The site addressed here on the FeS assembly protein IscX poses a mixed chemical problem. Small, weakly polar side chains on a helix lie beside a loop containing aspartates and prolines, so a nanobody must cover nonpolar surface while accommodating the polar groups around it.

Target sequence: MMCKALDGNIPYNNSKKHYTSSRIKLSKGRPDMGLRWTDTIDIAIELSEAHPDVDPQWVRFTDMHAWICALPEFSDDPTKSTEGLLEAIQMAWIDEAN

Starting nanobody: EVQLVESGGRLVRTGGSLRLSCAASGFTSNNYIMGWFRQAPGKEREVVAAINISVGKPWHADFVKGRFTISRDNAKNTVYLQMNSLKPEDTAVYYCAALSGAPGSDSLLTAYWGQGTQVTVSS

Backbone model:
């Protein structure tokens, strides 16, 4: 299993306790506007539910990008991702899967 | 080799309709995004619509919602842009694009572009 993201093969390995990560995942009480690229924690929750068999430490960013854009609630411009946003989503997904 | 070939651009009257097509080849999976961009003279290129190839989920920019519809036909490896209620402001070169991993590389999102097709909307 190999991560082929833009940063090469540097896997995210965060041993932080699950309870710390769960506090970051709280949903915001805003109007229903769908998910945007900046909703990184909410996107990670949706990814963990949609792809329970994927190990997010080793996910290809090309696959993750397409899966994010396929999420039913995702409504942002598919062409406006950044590497930093994809990395933040991956980190949040790793936390959600632990 | 990834290739995108647009067709269907032409001169139409204000209020008219037009369908653009983009035939795609060279992709090794359906896990990518295709879309349409446009560029008018002296303006920056802007995204018009995009579609997730694997699930068919569309996205449209606000300035075309209700007038333009993106769709796909995976049996033909083709994406369409149905353009209705055309306005002179829609005059531009329309580019088909894909956002995918390069063939033989899984580590990088790469934008692939077609040659462009001219749409001209007369008053």
């Amino acid at each position: 299993m190999m991560c082929k993201a833009l940063d090469g093969n540097i896997p995210y390995n965060n041993s932080k306790k699950h309870y710390t990560s769960s506090r970051i995942k709280l949903s915001k009480g805003r109007p229903d506007m769908g998910l945007r690229w900046t909703d990184t924690i909410d996107i990670a929750i949706e990814l963990s539910e949609a792809h329970p068999d994927v190990d997010p430490q080793w996910v290809r960013f090309t696959d993750m990008h397409a899966w994010i854009c396929a999420l039913p609630e995702f409504s942002d411009d598919p062409t406006k991702s950044t590497e930093g946003l994809l990395e933040a989503i991956q980190m949040a997904w790793i936390d959600e899967a632990n | 080799e990834v290739q995108l070939v647009e067709s269907g651009g032409r001169l139409v009257r204000t209020g008219g309709s037009l369908r653009l097509s983009c035939a795609a080849s060279g992709f090794t999976s359906n896990n990518y995004i295709m879309g349409w961009f446009r560029q008018a003279p002296g303006k920056e290129r802007e995204v018009v619509a995009a579609i997730n190839i694997s699930v068919g989920k569309p996205w449209h920019a606000d300035f075309v919602k209700g007038r333009f519809t993106i769709s796909r036909d995976n049996a033909k490896n083709t994406v369409y842009l149905q353009m209705n209620s055309l306005k002179p402001e829609d005059t531009a070169v329309y580019y088909c694009a894909a956002l995918s991993g390069a063939p033989g590389s899984d580590s990088l999102l790469t934008a692939y572009w077609g040659q462009g097709t001219q749409v001209t909307v007369s008053s």

All structures and outcomes were computed with a model, not measured. Below, target residues are labelled as such, and all others belong to the nanobody.

## Trial 1

V55->M + D106->N + S107->I was applied to the starting design, in which V55 (CDR2) touched target A70, D106 (CDR3) formed a salt bridge with target R60, and S107 had no stable partner. The variant was a poorer predicted binder and was dropped. It could not be placed reliably, so the lost charge is only one possible cause.

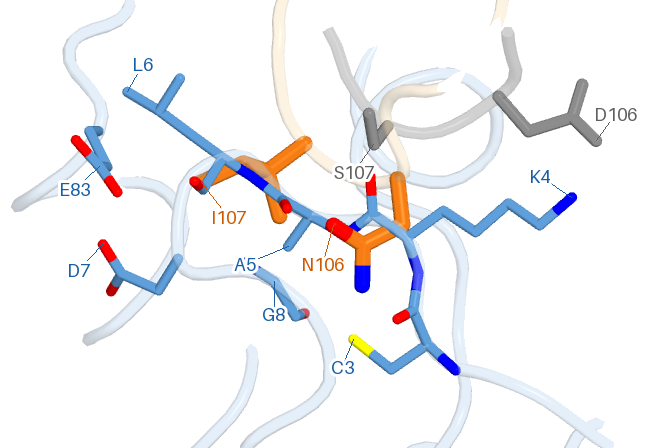
D106->N + S107->I overlaid on the earlier pose near target K4, D7 and E83, with old side chains gray, new ones orange and target residues blue. Dashes in these pictures mark polar contacts in a single prediction; the discussion ignores those that don't recur across predictions.

## Trial 2

K57->F + L99->K + L109->Q replaced a CDR2 lysine that hydrogen-bonded to the backbone of target C69, L71 and F74, and CDR3 leucines lying against target T79 (L99) and target T62 and H65 (L109). The calculation strongly disfavored it and yielded no dependable pose. Phenylalanine cannot donate those hydrogen bonds, although the leucine substitutions may also have contributed.

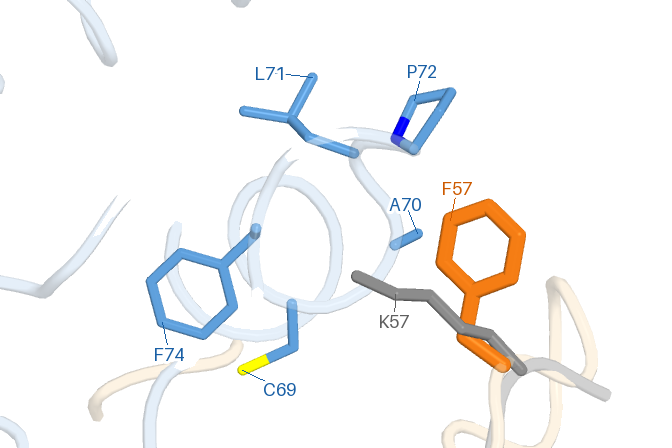
K57->F overlaid on the earlier pose beside target C69, L71 and F74.

## Trial 3

L99->A + P103->D + D106->E altered CDR3, where L99 met target T79, P103 had no regular contact and D106 paired with target R60. The result was inferior by the score, and the starting design was retained. Its placement was uncertain; a shorter side chain at 99 or added negative charge near an acidic target may have been costly.

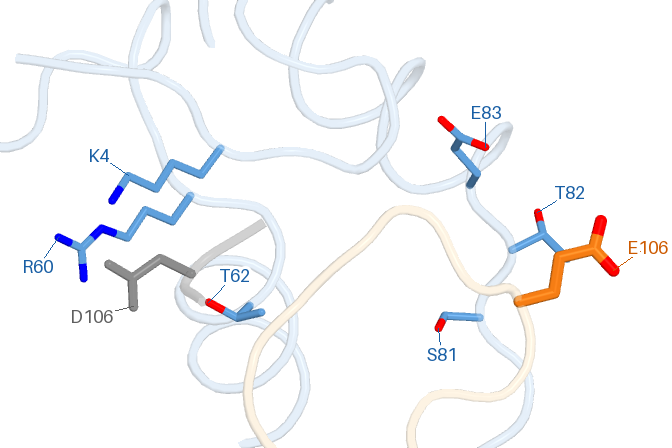
D106->E overlaid on the earlier pose near target R60, T62 and E83.

## Trial 4

S100->G + S107->N changed two CDR3 serines, neither in steady contact with IscX. The calculation favored the pair, and this became the best design so far. G100 grazed target T62, while N107 lay against target R60 and hydrogen-bonded to it; the D106 salt bridge disappeared. Either the new bond or glycine's backbone freedom could have helped.

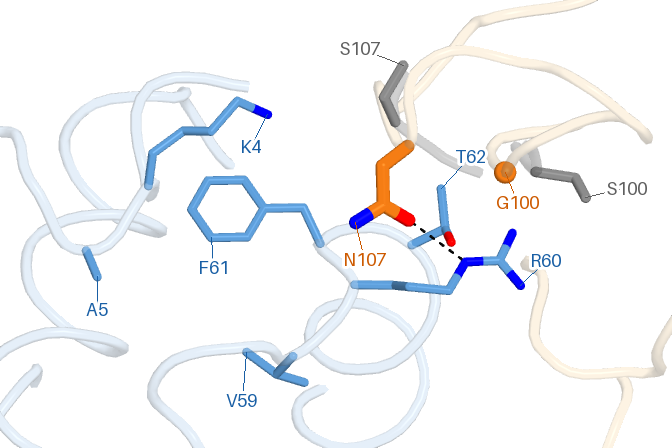
S100->G + S107->N with target R60, F61 and T62.

## Trial 5

G101->A + L109->Y replaced a CDR3 glycine that brushed target T62 and the leucine resting on target T62 and H65. This poorer predicted binder was set aside. Y109 reached target T82 and the backbone of target E83, L108 took over the former partners of L109, and A101 held no contact. Packing of N31 against target A66 and of L99 against target H65 was lost, perhaps outweighing the gains.

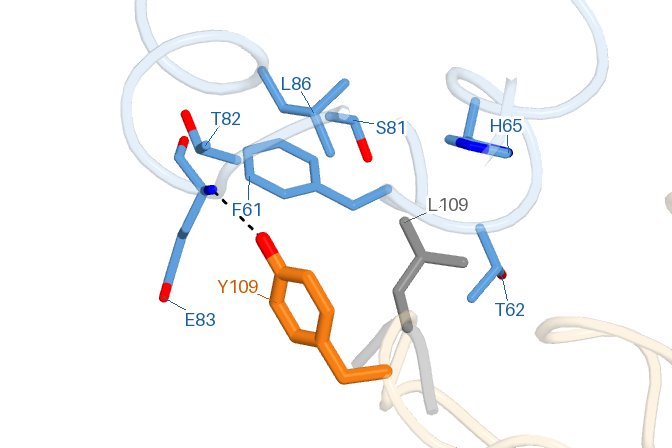
L109->Y among target T62, H65, T82 and E83.

## Trial 6

I33->W + L99->Y introduced aromatic rings where I33 (CDR1) touched target C69 and L99 touched target H65. The variant was far inferior by the score. No reliable binding geometry emerged, possibly because one or both rings were too bulky to fit against the helix.

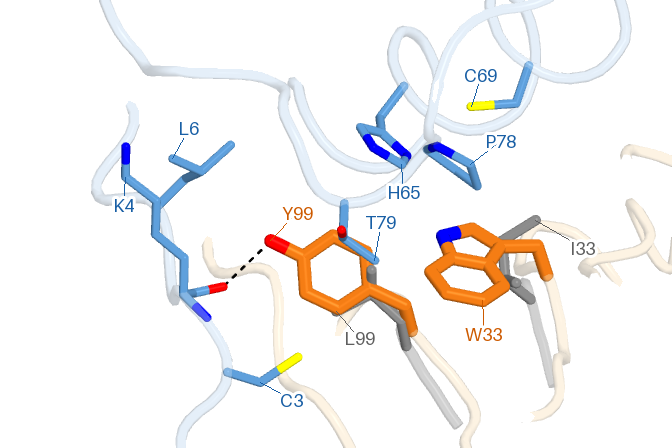
I33->W + L99->Y near target H65, C69, P78 and T79.

## Trial 7

I33->T + A50->L + N52->W involved the contact of I33 with target C69 and two CDR2 interactions: A50 against target P78, and the hydrogen bond from N52 to the backbone of target A66. A much poorer predicted binder resulted, leaving the trial 4 design in place. The model gave no trustworthy pose. Crowding by tryptophan or reduced nonpolar surface at 33 are plausible causes, but neither was isolated.

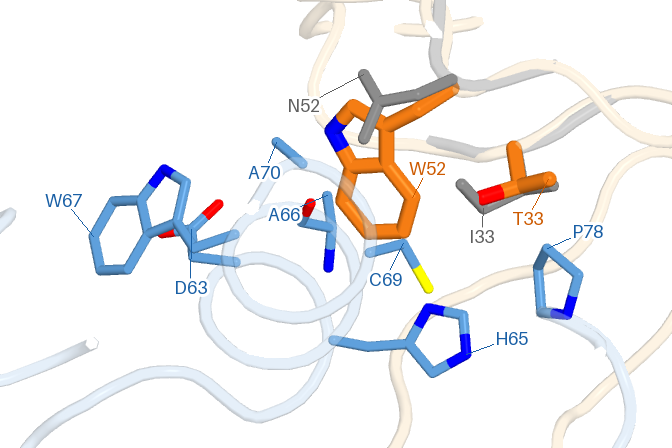
I33->T + N52->W overlaid on the earlier pose by target A66, C69 and A70.

## Trial 8

I33->V + L109->Y shortened the side chain on target C69 and enlarged the one on target T62 and H65. The score was essentially unchanged, and neither substitution was kept. V33 contacted target H65, A66 and C69, Y109 hydrogen-bonded to target S81, and V47 and L99 gained contact with target T79. These gains may have balanced the loss of the leucine's packing.

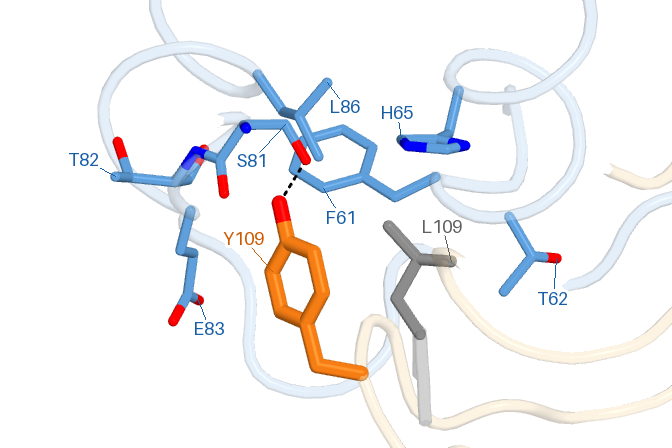
L109->Y with target T62, H65 and S81.

## Trial 9

I33->M + A50->L + N107->Q changed the partners of target C69, P78 and R60, respectively. Superior by the score, the variant became the best design so far. In a shifted pose, M33 spanned target C69 and P78, L50 lay against the same proline, and framework V47 reached target T79, whereas Q107 had no steady partner. Fuller nonpolar packing around the proline probably helped. L50 had also been present in trial 7, suggesting that the difficulty there lay in the accompanying substitutions.

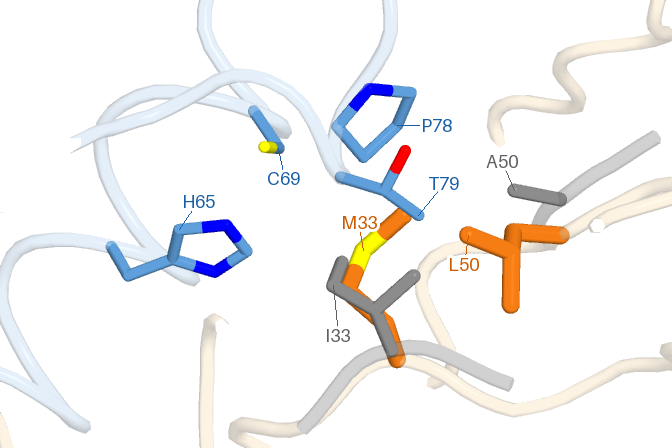
I33->M + A50->L beside target C69, P78 and T79.

## Trial 10

W59->K + G104->R placed positive charges where W59 (CDR2) covered target D76, D77 and P78 and G104 (CDR3) skimmed target E83. It was heavily disfavored by the calculation, and the complex could not be modelled with confidence. Lysine might seem suited to the aspartates, but the broad tryptophan ring may have mattered more; the arginine could also have interfered.

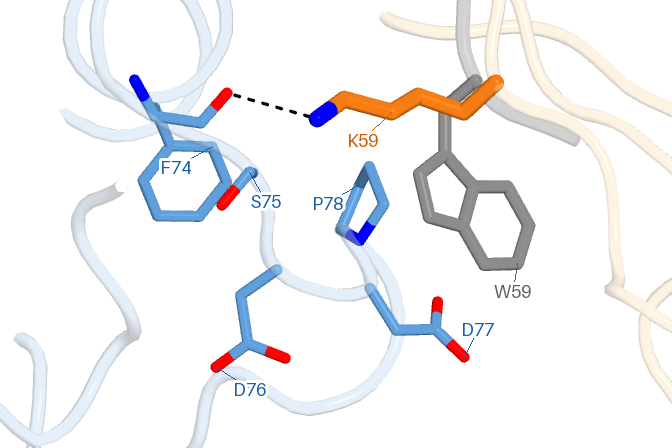
W59->K alongside target D76, D77 and P78.

## Trial 11

N52->V + L109->Q replaced an asparagine that bonded to the backbone of target A66 and touched target A70, together with the leucine on target T62 and H65. The variant was a better predicted binder, and both substitutions were carried forward. The pose moved, with V52 against target C69 and A70 and Q109 making no lasting contact. A compact nonpolar residue appeared to suit this helical patch, although its effect was not separated from that of Q109.

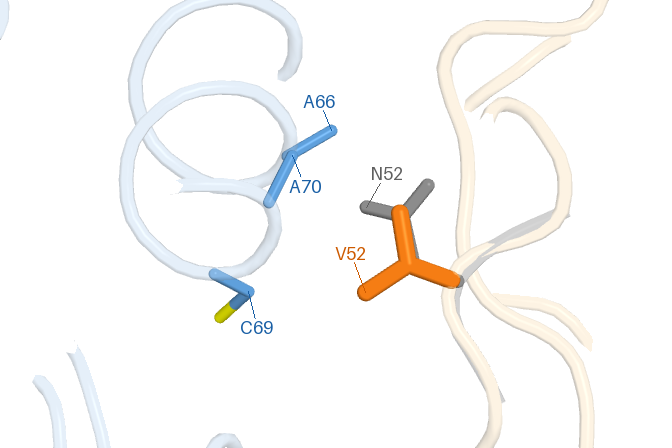
N52->V facing target A66, C69 and A70.

## Trial 12

M33->I + Q107->N restored two earlier residues, at positions where M33 touched target C69 and P78 and Q107 grazed target T62. The calculation showed no clear preference, so the trial 11 design stayed. I33 retained only target C69, and N107 also just brushed target T62. Methionine's reach to the proline thus seemed dispensable, perhaps because L50 already covered it.

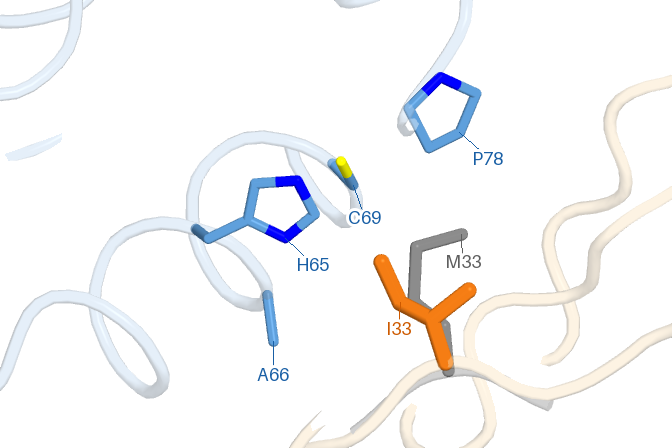
M33->I near target C69 and P78.

## Trial 13

Y32->F + V52->L + V55->T altered three residues facing the helix: Y32 (CDR1) lightly touched target A66, V52 met target C69 and A70, and V55 met target A70. By the score, the variant was markedly inferior. L52 kept its partners, but the pose shifted, F32 and T55 made little contact, and N31 lost its hydrogen bonds to target D63 and its packing against target W67. The longer leucine or the polar threonine may have unseated CDR1, at a cost that new contacts elsewhere did not repay.

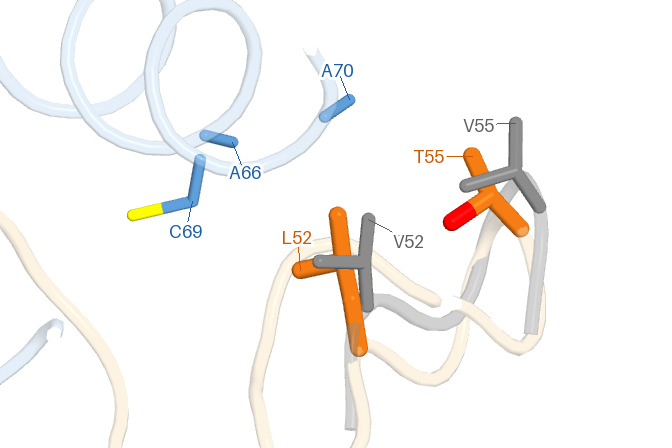
V52->L + V55->T with target A66, C69 and A70.

## Trial 14

V52->A + G104->A trimmed the valine on target C69 and A70 and added a methyl group where G104 skimmed target R60. This gave a comparable predicted binder, which was not adopted. In an altered pose, A52 touched only target A70, A104 had no stable contact, and N31 lost its bond to the side chain of target D63. The contacts do not explain why these losses were tolerated.

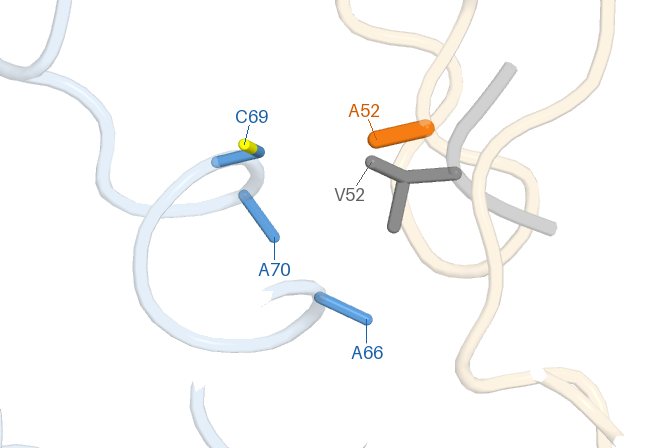
V52->A opposite target A66, C69 and A70.

## Trial 15

K57->F + G100->S exchanged the lysine bonded to the backbone of target C69, L71 and F74 and the glycine grazing target T62. The calculation disfavored it by a wide margin. F57 lay on target C69 and A70, S100 made no regular contact, and the nanobody moved, gaining some helix packing but separating N31 from target D63 and W67. Together with trial 2, this suggested that nonpolar contact could not replace the lysine's hydrogen bonds, though K57->F was never tested alone.

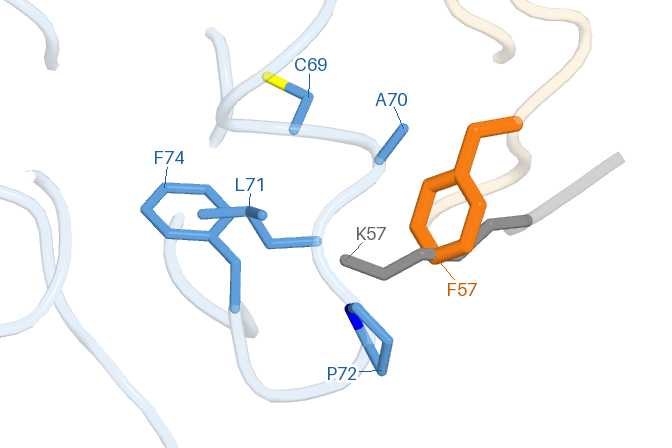
K57->F beside target C69, A70, L71 and F74.

## Trial 16

N31->Y + K57->V + W59->N replaced N31 (CDR1), hydrogen-bonded to target D63 and W67; K57, bonded to the target backbone; and W59, resting on target D77 and P78. The variant was a far poorer predicted binder, with no well-defined pose. Removing both sets of hydrogen bonds and the aromatic surface probably left too little to orient the nanobody.

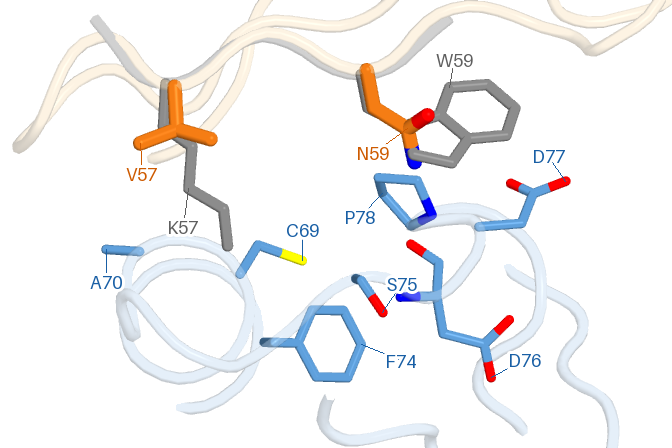
K57->V + W59->N overlaid on the earlier pose near target C69, F74, D77 and P78.

## Trial 17

W59->H + G104->L put a smaller ring where W59 covered target D77 and P78, and a branched side chain where G104 brushed target R60. It was greatly inferior by the score. The pose shifted, yet H59 kept the same partners and L104 packed against target R60, so the contacts alone offer no explanation. As in trial 10, the cost may have come from losing tryptophan's surface, glycine's flexibility, or both.

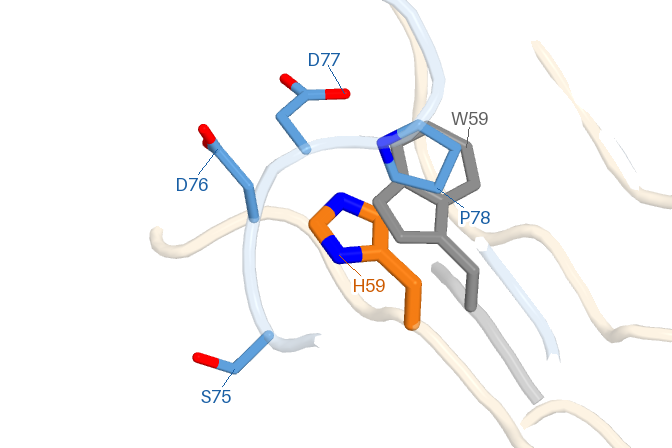
W59->H alongside target D76, D77 and P78.

## Final design and site preferences

The best design overall came from trial 11 and was a far better predicted binder than the start, with a confidently modelled interface. It carried I33->M + A50->L + N52->V + S100->G + S107->Q + L109->Q.

Final nanobody: EVQLVESGGRLVRTGGSLRLSCAASGFTSNNYMMGWFRQAPGKEREVVALIVISVGKPWHADFVKGRFTISRDNAKNTVYLQMNSLKPEDTAVYYCAALGGAPGSDQLQTAYWGQGTQVTVSS

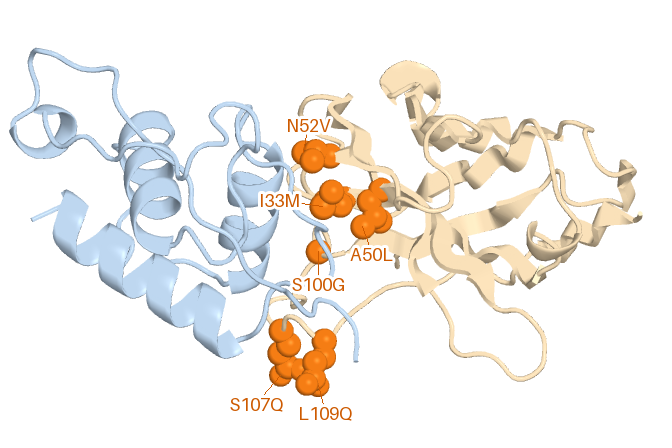
The final complex, with IscX pale blue, the nanobody pale orange and side chains differing from the start as orange spheres.

The predictions favored a nonpolar center flanked by hydrogen bonds. On the flanks, N31 engaged target D63 and W67, and K57 offered its ammonium group to the backbone of target C69, L71 and F74. In the center, they favored methionine or isoleucine at 33 against target C69, valine or alanine at 52 and valine at 55 against target A70, and L50 and W59 around target P78, with framework F37 and V47 on target T79. CDR3 contacts were more variable, ending with the S105 backbone bonded to target R60 and L108 against target F61 and L86.

The calculation disfavored variants that replaced K57 or W59, put tryptophan at 33, put leucine or tryptophan at 52, or placed a large side chain at 104. Because every trial combined substitutions, these preferences remain inferences about the individual positions.